The target is a 3-hydroxyacyl-ACP dehydratase from Chitinophagaceae.

Target sequence: MLLENNFYTIESFANEEGIAKATIAINASHKIFEGHFPGAPVVPGVCMMQIIKEFLEKALAGETRLSKADHLKFLAIINPAENNIANIEVKYKINESDIDVTAAITNSTATNFKMKAQFILL

Starting binder sequence: QSLEERLKSAGQFDYSKDNPPSEEELDEVLSAFKEYVKFIGEMQELVENFEQVIEVLKAQINQ

The two are predicted to dock like this:
């Protein structure tokens, strides 16, 4: 995993009946925040998408690749200096190698990211 | 830097099949993120994964 134990740490994880749920602590001291933005760090949208991929891969114990997207919505910024705790939900349904995914990243104040997409199991 | 430019370099964009961004907008977001990663000297593999995402979205825009 690119971000696990570097950009974030897992506080809890459960995967039951096609729903993976996690609570993570974001590393507000990560070097990626040095230019995004002094005094007001912003979690990159690229990191939010990568987090979803990493929890999907943890749930499936396998590597995946995005194959289609219905929507990707960045609804609210995350400032990890103000609140570094985020909740991850990945709902997935496997049909052969195709994985239908509906996912969200939320914190105590907002829904920060929503995705509806398809991945392929590699 | 304006807030909009800062968010672009952070890889913030909206995508939906019914109202997608232009390919130019996607190229701008990717280019801005690549320049930022080059500046910090880390996270190059994250760029590769983001490039693959952008390629998928561009293919959908052209269909």
């Amino acid at each position: 995993m690119l971000l696990e134990n570097n950009f974030y740490t897992i506080e809890s994880f459960a995967n039951e009946e096609g729903i993976a749920k996690a609570t993570i602590a974001i590393n507000a001291s990560h070097k990626i925040f040095e230019g995004h933005f002094p005094g007001a760090p912003v979690v990159p949208g690229v990191c939010m998408m990568q987090i979803i991929k990493e929890f999907l891969e943890k749930a499936l114990a396998g590597e995946t690749r995005l194959s289609k997207a219905d929507h990707l919505k960045f609804l609210a910024i995350i400032n990890p200096a103000e609140n570094n705790i985020a909740n991850i939900e990945v709902k997935y349904k496997i049909n052969e190698s195709d994985i239908d995914v509906t996912a969200a990243i939320t914190n105590s104040t907002a829904t920060n990211f929503k995705m509806k997409a398809q991945f392929i199991l590699l | 830097q304006s807030l909009e430019e800062r968010l672009k370099s952070a890889g913030q964009f909206d995508y939906s099949k019914d109202n997608p961004p232009s390919e130019e907008e996607l190229d701008e977001v990717l280019s801005a993120f690549k320049e930022y990663v080059k500046f910090i000297g880390e996270m190059q593999e994250l760029v590769e994964n983001f490039e693959q995402v952008i390629e998928v979205l561009k293919a959908q825009i052209n269909q």

All structures and binding effects here are computed rather than measured, so they may be mistaken.

What happens when the binder takes F33->S in helix 2 and E42->I in helix 3? This candidate scores far below the starting design, which remains the baseline. F33 rests against target V46, which the small serine only grazes, and isoleucine cannot keep E42's salt bridge to target K31. Either the lost hydrophobic packing or the lost charge pair could be responsible.

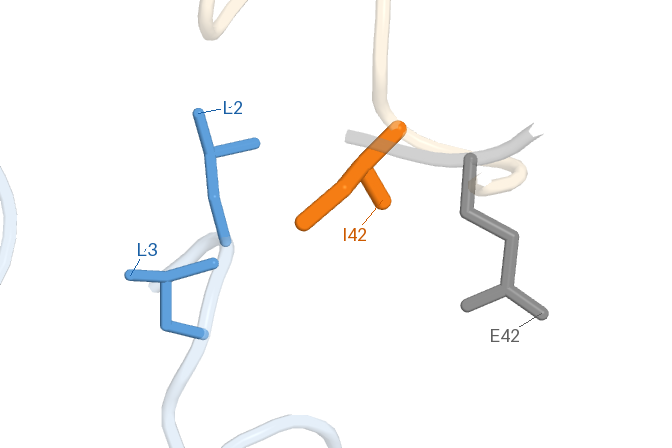
E42->I near target L2 and L3, with the old binder laid onto the new pose; the old side chain is gray, the new one orange and the target blue. Each close-up shows one of several predicted models, with close polar atoms joined by dashes; some don't hold up in repeat predictions, and the text doesn't count them.

How does the binder fare with Y15->I in its first loop, plus V56->Y and Q60->F in helix 3? It is a much poorer predicted binder. In the baseline, Y15 lies against target A69, D70 and L72, V56 meets L66, and Q60 hydrogen-bonds to the backbone of A69. Bulky rings might crowd this strand surface, but the candidate cannot be placed reliably, so its contacts offer no explanation.

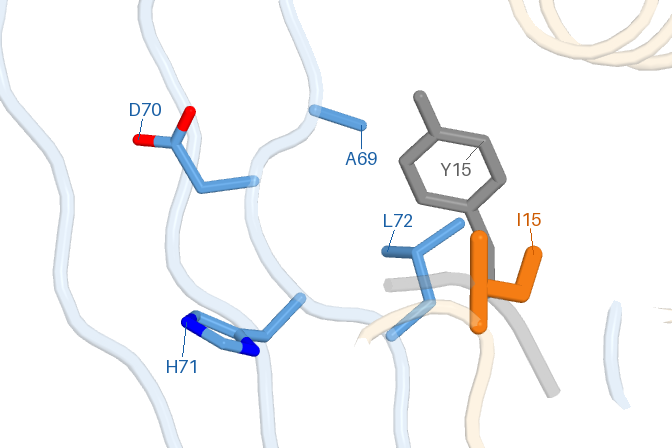
Y15->I beside target A69, D70, H71 and L72.

What about Y15->R together with L46->A in helix 3? The predicted loss is large, again with no trustworthy pose. Arginine replaces an aromatic ring with a flexible, charged chain, while alanine removes most of the side chain that sits against target V46 and Q50. Both could weaken packing, and their effects cannot be separated.

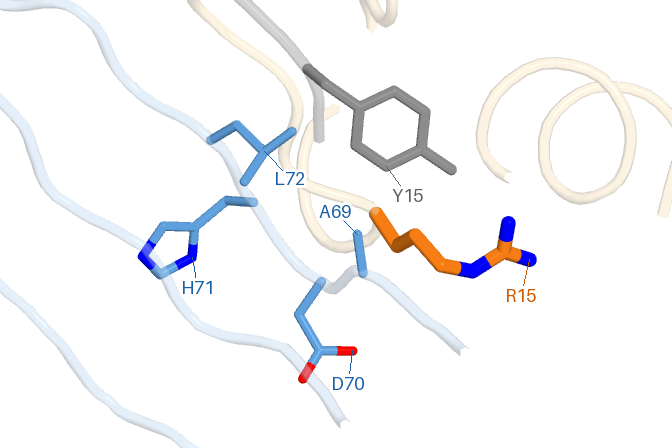
Y15->R beside target A69 to L72, with the variant laid onto the earlier design's pose.

What do F39->G and I40->L do in the loop between binder helices 2 and 3? They are predicted to boost binding, and this candidate becomes the baseline. Position 39 has no lasting target contact before or after, and L40 keeps isoleucine's packing on target I32 and backbone hydrogen bond to K31. Binder V37 now reaches I32, although E42 stops packing against K31. Glycine may let the loop settle more comfortably, but neither substitution is tested alone.

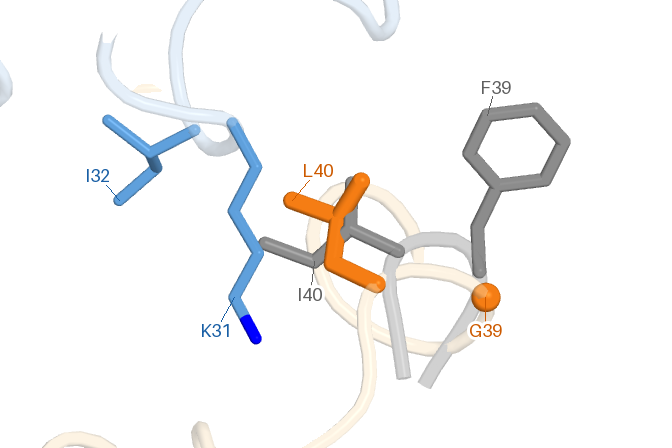
I40->L and F39->G near target K31 and I32.

Where do A10->N in helix 1 and K17->Y in the first loop leave the design? It scores about level with the baseline, and neither is kept. N10 still packs against target P44 and hydrogen-bonds to G45, while Y17 keeps the hydrogen bond to D70 but no longer packs against it. Both bonds run from backbone to backbone, which probably explains why they survive new side chains.

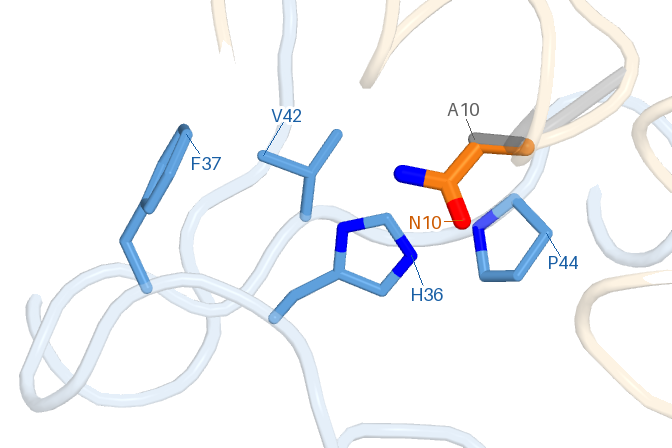
A10->N near target H36, F37, V42 and P44.

What is the effect of Q52->L alone, in helix 3? Predicted binding is essentially unchanged, so the baseline stands. Glutamine lies against target R65 and hydrogen-bonds to the backbone of L66, whereas leucine holds on to neither. Those contacts may be worth little, or new packing between binder M43 and target I32 may offset their loss.

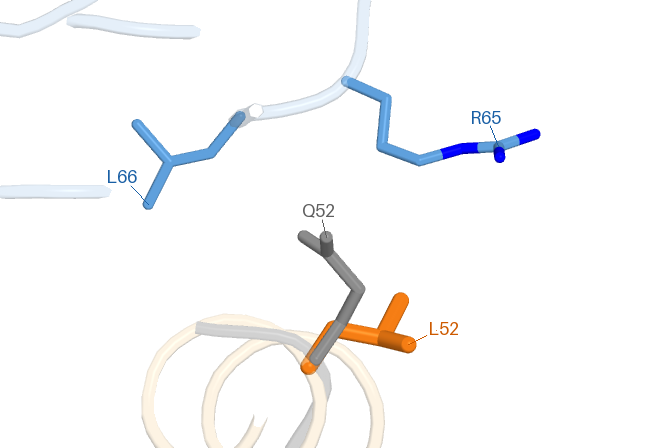
Q52->L beside target R65 and L66.

How does R6->M in helix 1 combine with L57->V and Q60->L in helix 3? The candidate is a poorer predicted binder. M6 still meets target F37, but the shorter V57 no longer reaches L72, and L60 touches K68 and A69 without glutamine's hydrogen bond. Binder F13 also leaves target M49 and F74, and binder K17 loses its backbone bond to D70, suggesting a looser hold along the strand.

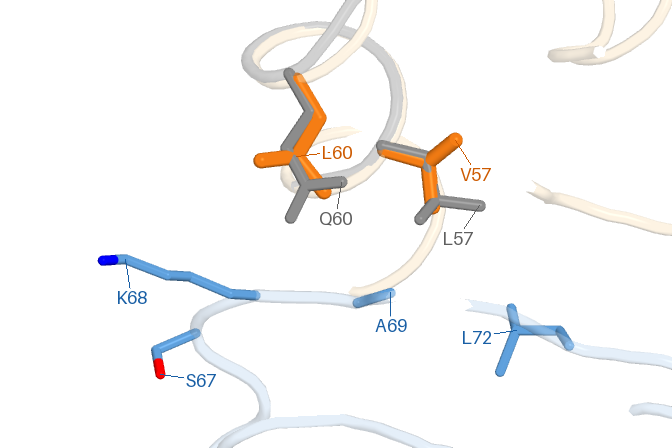
Q60->L and L57->V near target S67, K68, A69 and L72.

What follows from V37->D in helix 2? It is predicted to diminish binding. Valine packs against target I32, and aspartate gives up that contact; binder F13 also loses target M49. A carboxylate is a poor partner for a hydrocarbon side chain, so this single substitution suggests that position 37 is better left nonpolar.

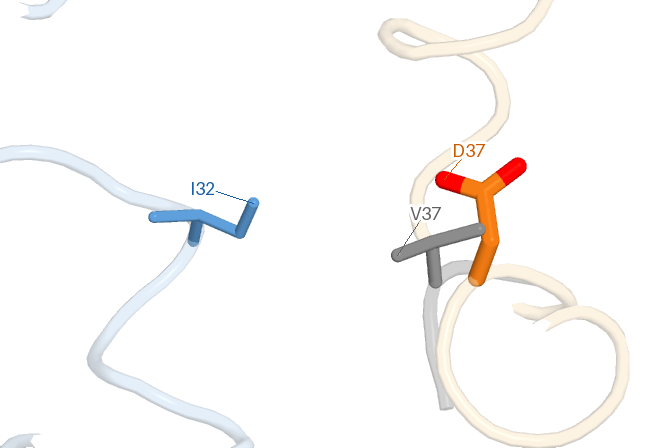
V37->D beside target I32.

Now take Y15->Q and K17->Y in the first loop, with E45->Y in helix 3: how do they compare? They score well below the baseline. Q15 keeps the backbone pairing with target L72 and hydrogen-bonds to A69, but loses the ring's packing on A69 and D70. Y17 trades its backbone bond to D70 for a hydrogen bond to K68, and Y45 touches L2 as glutamate does. K17->Y also appears in an earlier neutral candidate, so suspicion leans toward the other substitutions or the combination.

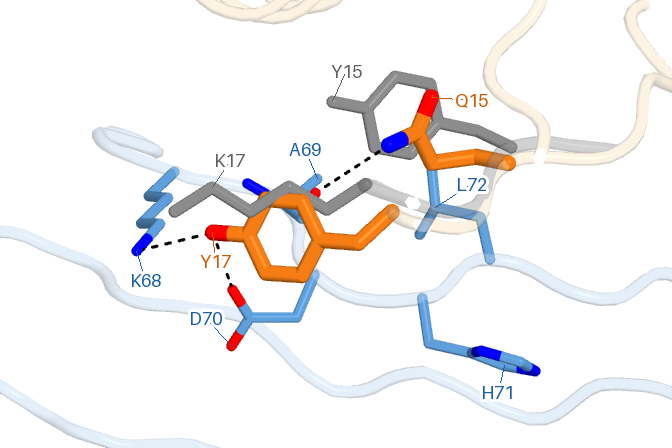
Y15->Q and K17->Y along target K68 to L72.

What comes of pairing F33->V with Q60->W? The result is a large predicted loss. V33 still touches target V46, and W60 retains both the packing on K68 and a hydrogen bond to the backbone of A69, so the contacts do not explain it. The smaller valine might leave the binder's core underfilled, or tryptophan might fit awkwardly against the strand.

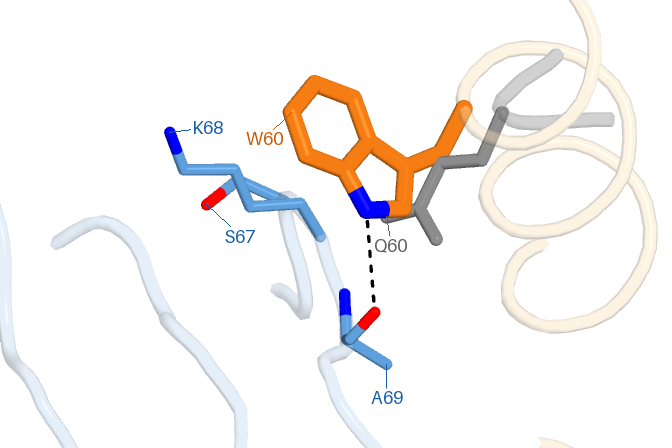
Q60->W beside target S67, K68 and A69.

How do Q12->Y and S16->D in the first loop perform alongside E51->K in helix 3? They make a better predicted binder, and all three enter the baseline. Where Q12 packs only against target F74, tyrosine also reaches V42, P44, G45, M48 and I77 and hydrogen-bonds to the backbone of V43. Its ring suits this largely nonpolar pocket, and its hydroxyl offers a polar anchor. D16 forms a salt bridge with target K73 where serine merely brushes D70 and H71, while position 51 stays off the interface. Y12 looks the likeliest contributor, though it is not isolated.

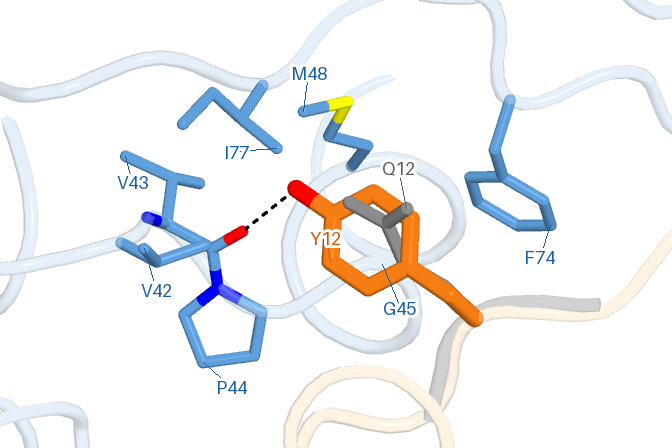
Q12->Y among target V42, V43, P44, G45, M48, F74 and I77.

What does the binder make of K17->R and L57->F? The pair is predicted to diminish binding sharply. R17 engages target D70 just as lysine does, and F57 touches A69 as well as L72. However, binder F13 loses target L72 and binder Y15 stops packing against D70. The larger ring at 57 may be displacing its neighbors from the surface they share.

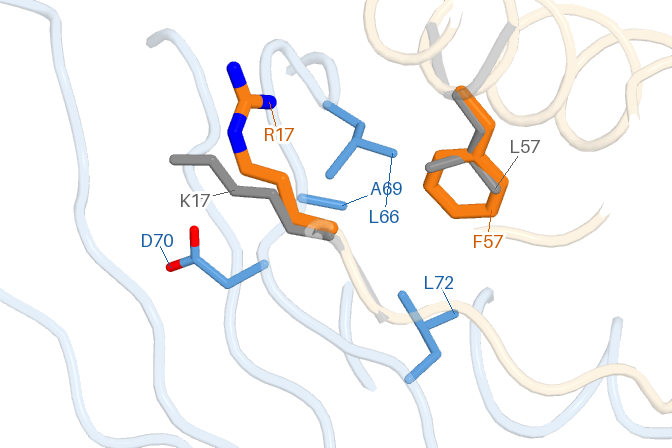
K17->R and L57->F near target L66, A69, D70 and L72.

What if the binder carries Y12->W, D16->Y and E42->L? It scores far below the baseline. Tryptophan keeps a hydrogen bond to target V43 and reaches A76, but gives up P44 and G45, so it may fit the pocket less well. Y16 lies against H71 and K73 without the salt bridge, and L42 drops a faint contact with N6 and H30 of the target. The blame cannot be assigned to any one substitution.

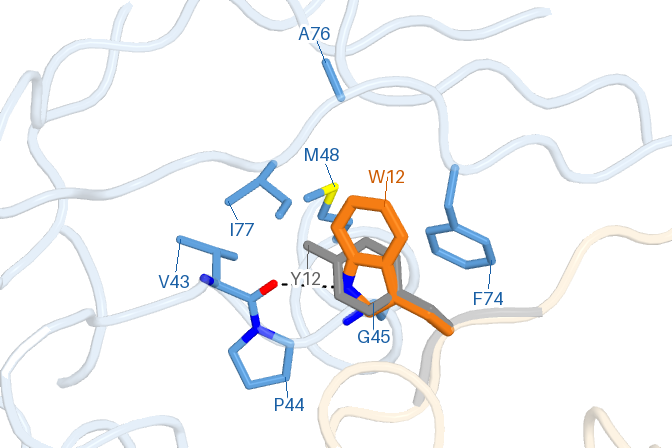
Y12->W among target V43, P44, G45, M48, F74, A76 and I77.

What does A10->L do by itself in helix 1? It brings a predicted gain and is carried into the baseline. In the preceding baseline, alanine contributes only its backbone hydrogen bond to target G45. Leucine keeps that bond and packs against V42 and P44, although binder Y36 stops packing on target I32. A larger nonpolar side chain plausibly covers this hydrophobic patch better than either alanine or the polar asparagine tried earlier.

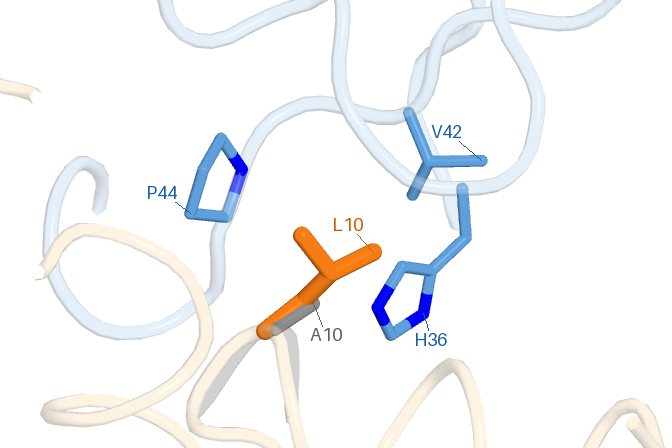
A10->L near target H36, V42 and P44.

How does D14->F in the first loop compare? It yields neither a predicted gain nor a loss, and is not kept. Aspartate only skims target L72, K73 and F74, and phenylalanine only skims L72, so the ring finds little to bury itself against. The salt bridge between binder D16 and target K73 disappears too, hinting that it is not essential.

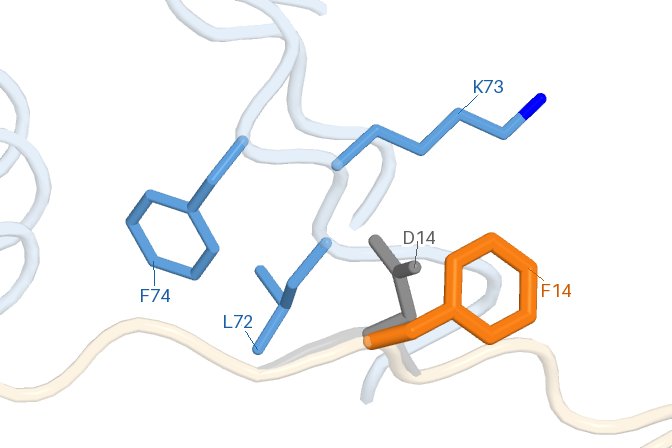
D14->F near target L72, K73 and F74.

What changes with K17->I? The candidate scores about the same, leaving the baseline in place. Isoleucine preserves both the backbone hydrogen bond and the packing with target D70. Despite that acidic neighbor, the binder does not appear to need a positive charge here.

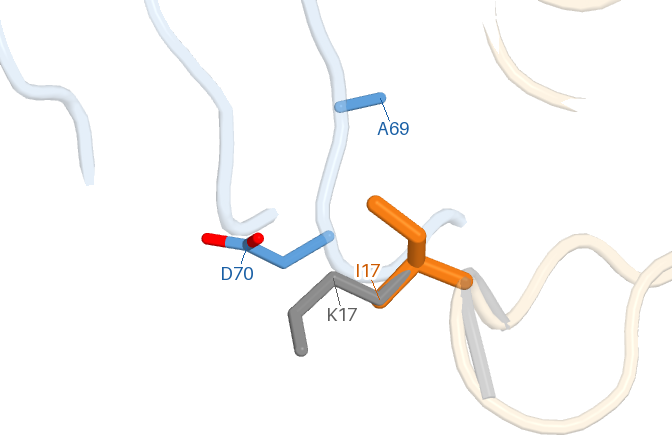
K17->I beside target A69 and D70.

What is the outcome of S9->A and L10->K in helix 1, with F50->H in helix 3? This is a far poorer predicted binder. A9 loses a slight touch on target H36, and K10 keeps leucine's contacts but brings a charge to the nonpolar V42 and P44. H50 retains target V46 but loses M49, and binder R6 leaves target F37. Putting polar groups against hydrophobic surfaces is a plausible cause, and a new salt bridge from binder K17 to target D70 does not make up the difference.

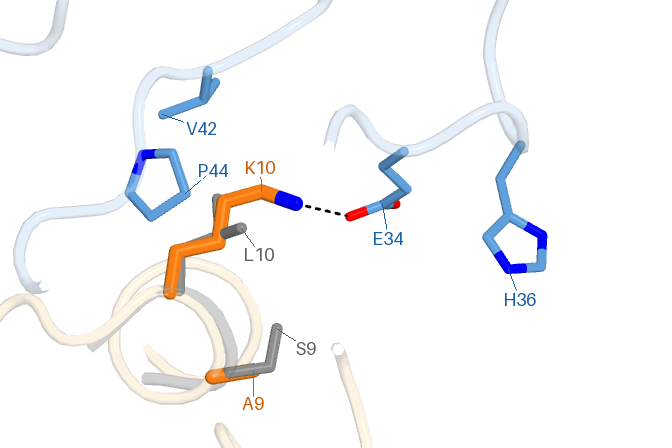
L10->K and S9->A near target E34, H36, V42 and P44.

How does the design respond to F13->I in the first loop? Predicted binding holds roughly steady, and the baseline is retained. Phenylalanine packs against target M49, L72 and F74, whereas isoleucine only brushes the latter two. New hydrogen bonds from binder L10 and D14 to the backbones of target V46 and F74, respectively, may compensate.

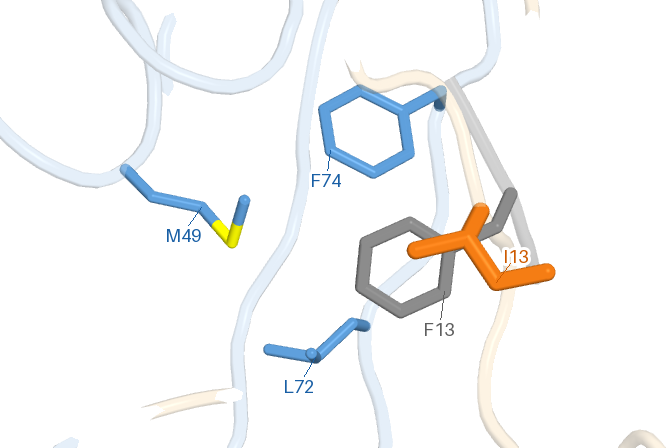
F13->I near target M49, L72 and F74.

The best design overall carries A10->L, Q12->Y, S16->D, F39->G, I40->L and E51->K. It is a far better predicted binder than the start, and its interface is modelled with confidence.

Final binder sequence: QSLEERLKSLGYFDYDKDNPPSEEELDEVLSAFKEYVKGLGEMQELVENFKQVIEVLKAQINQ

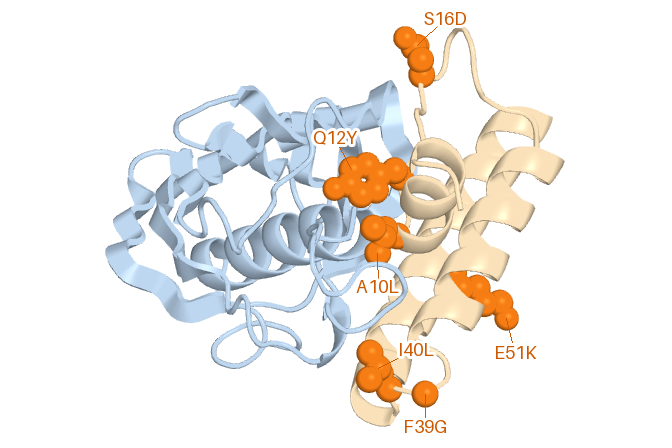
The whole final complex, with the target pale blue, the binder pale orange and the side chains that differ from the start as orange spheres.

For this target, the predictions favor nonpolar coverage of the patch around its V42, P44 and F74. Leucine at binder position 10 has direct support, and tyrosine at 12 fills the adjoining pocket while hydrogen-bonding to target V43. The binder's first loop also pairs its backbone with target D70 and L72 through positions 17 and 15. Position 17 tolerates isoleucine in place of lysine, whereas every candidate replacing Y15 scores far lower, though always with other substitutions present.

The predictions also favor keeping binder V37 and L40 against target I32, with G39 in the loop, and F33, L46 and F50 around target V46. Along the target's strand, the favored arrangement has a medium-sized hydrophobic residue, leucine, at binder 57 and glutamine at 60 to bond with target A69, although the evidence for these comes from combined substitutions. Binder positions 13, 14 and 52 each accept the replacement tried alone. What the predictions suggest avoiding is charge against nonpolar patches, most clearly at 37, shrinking the hydrophobic residues around target V46, and adding bulky rings at 56, 57 or 60.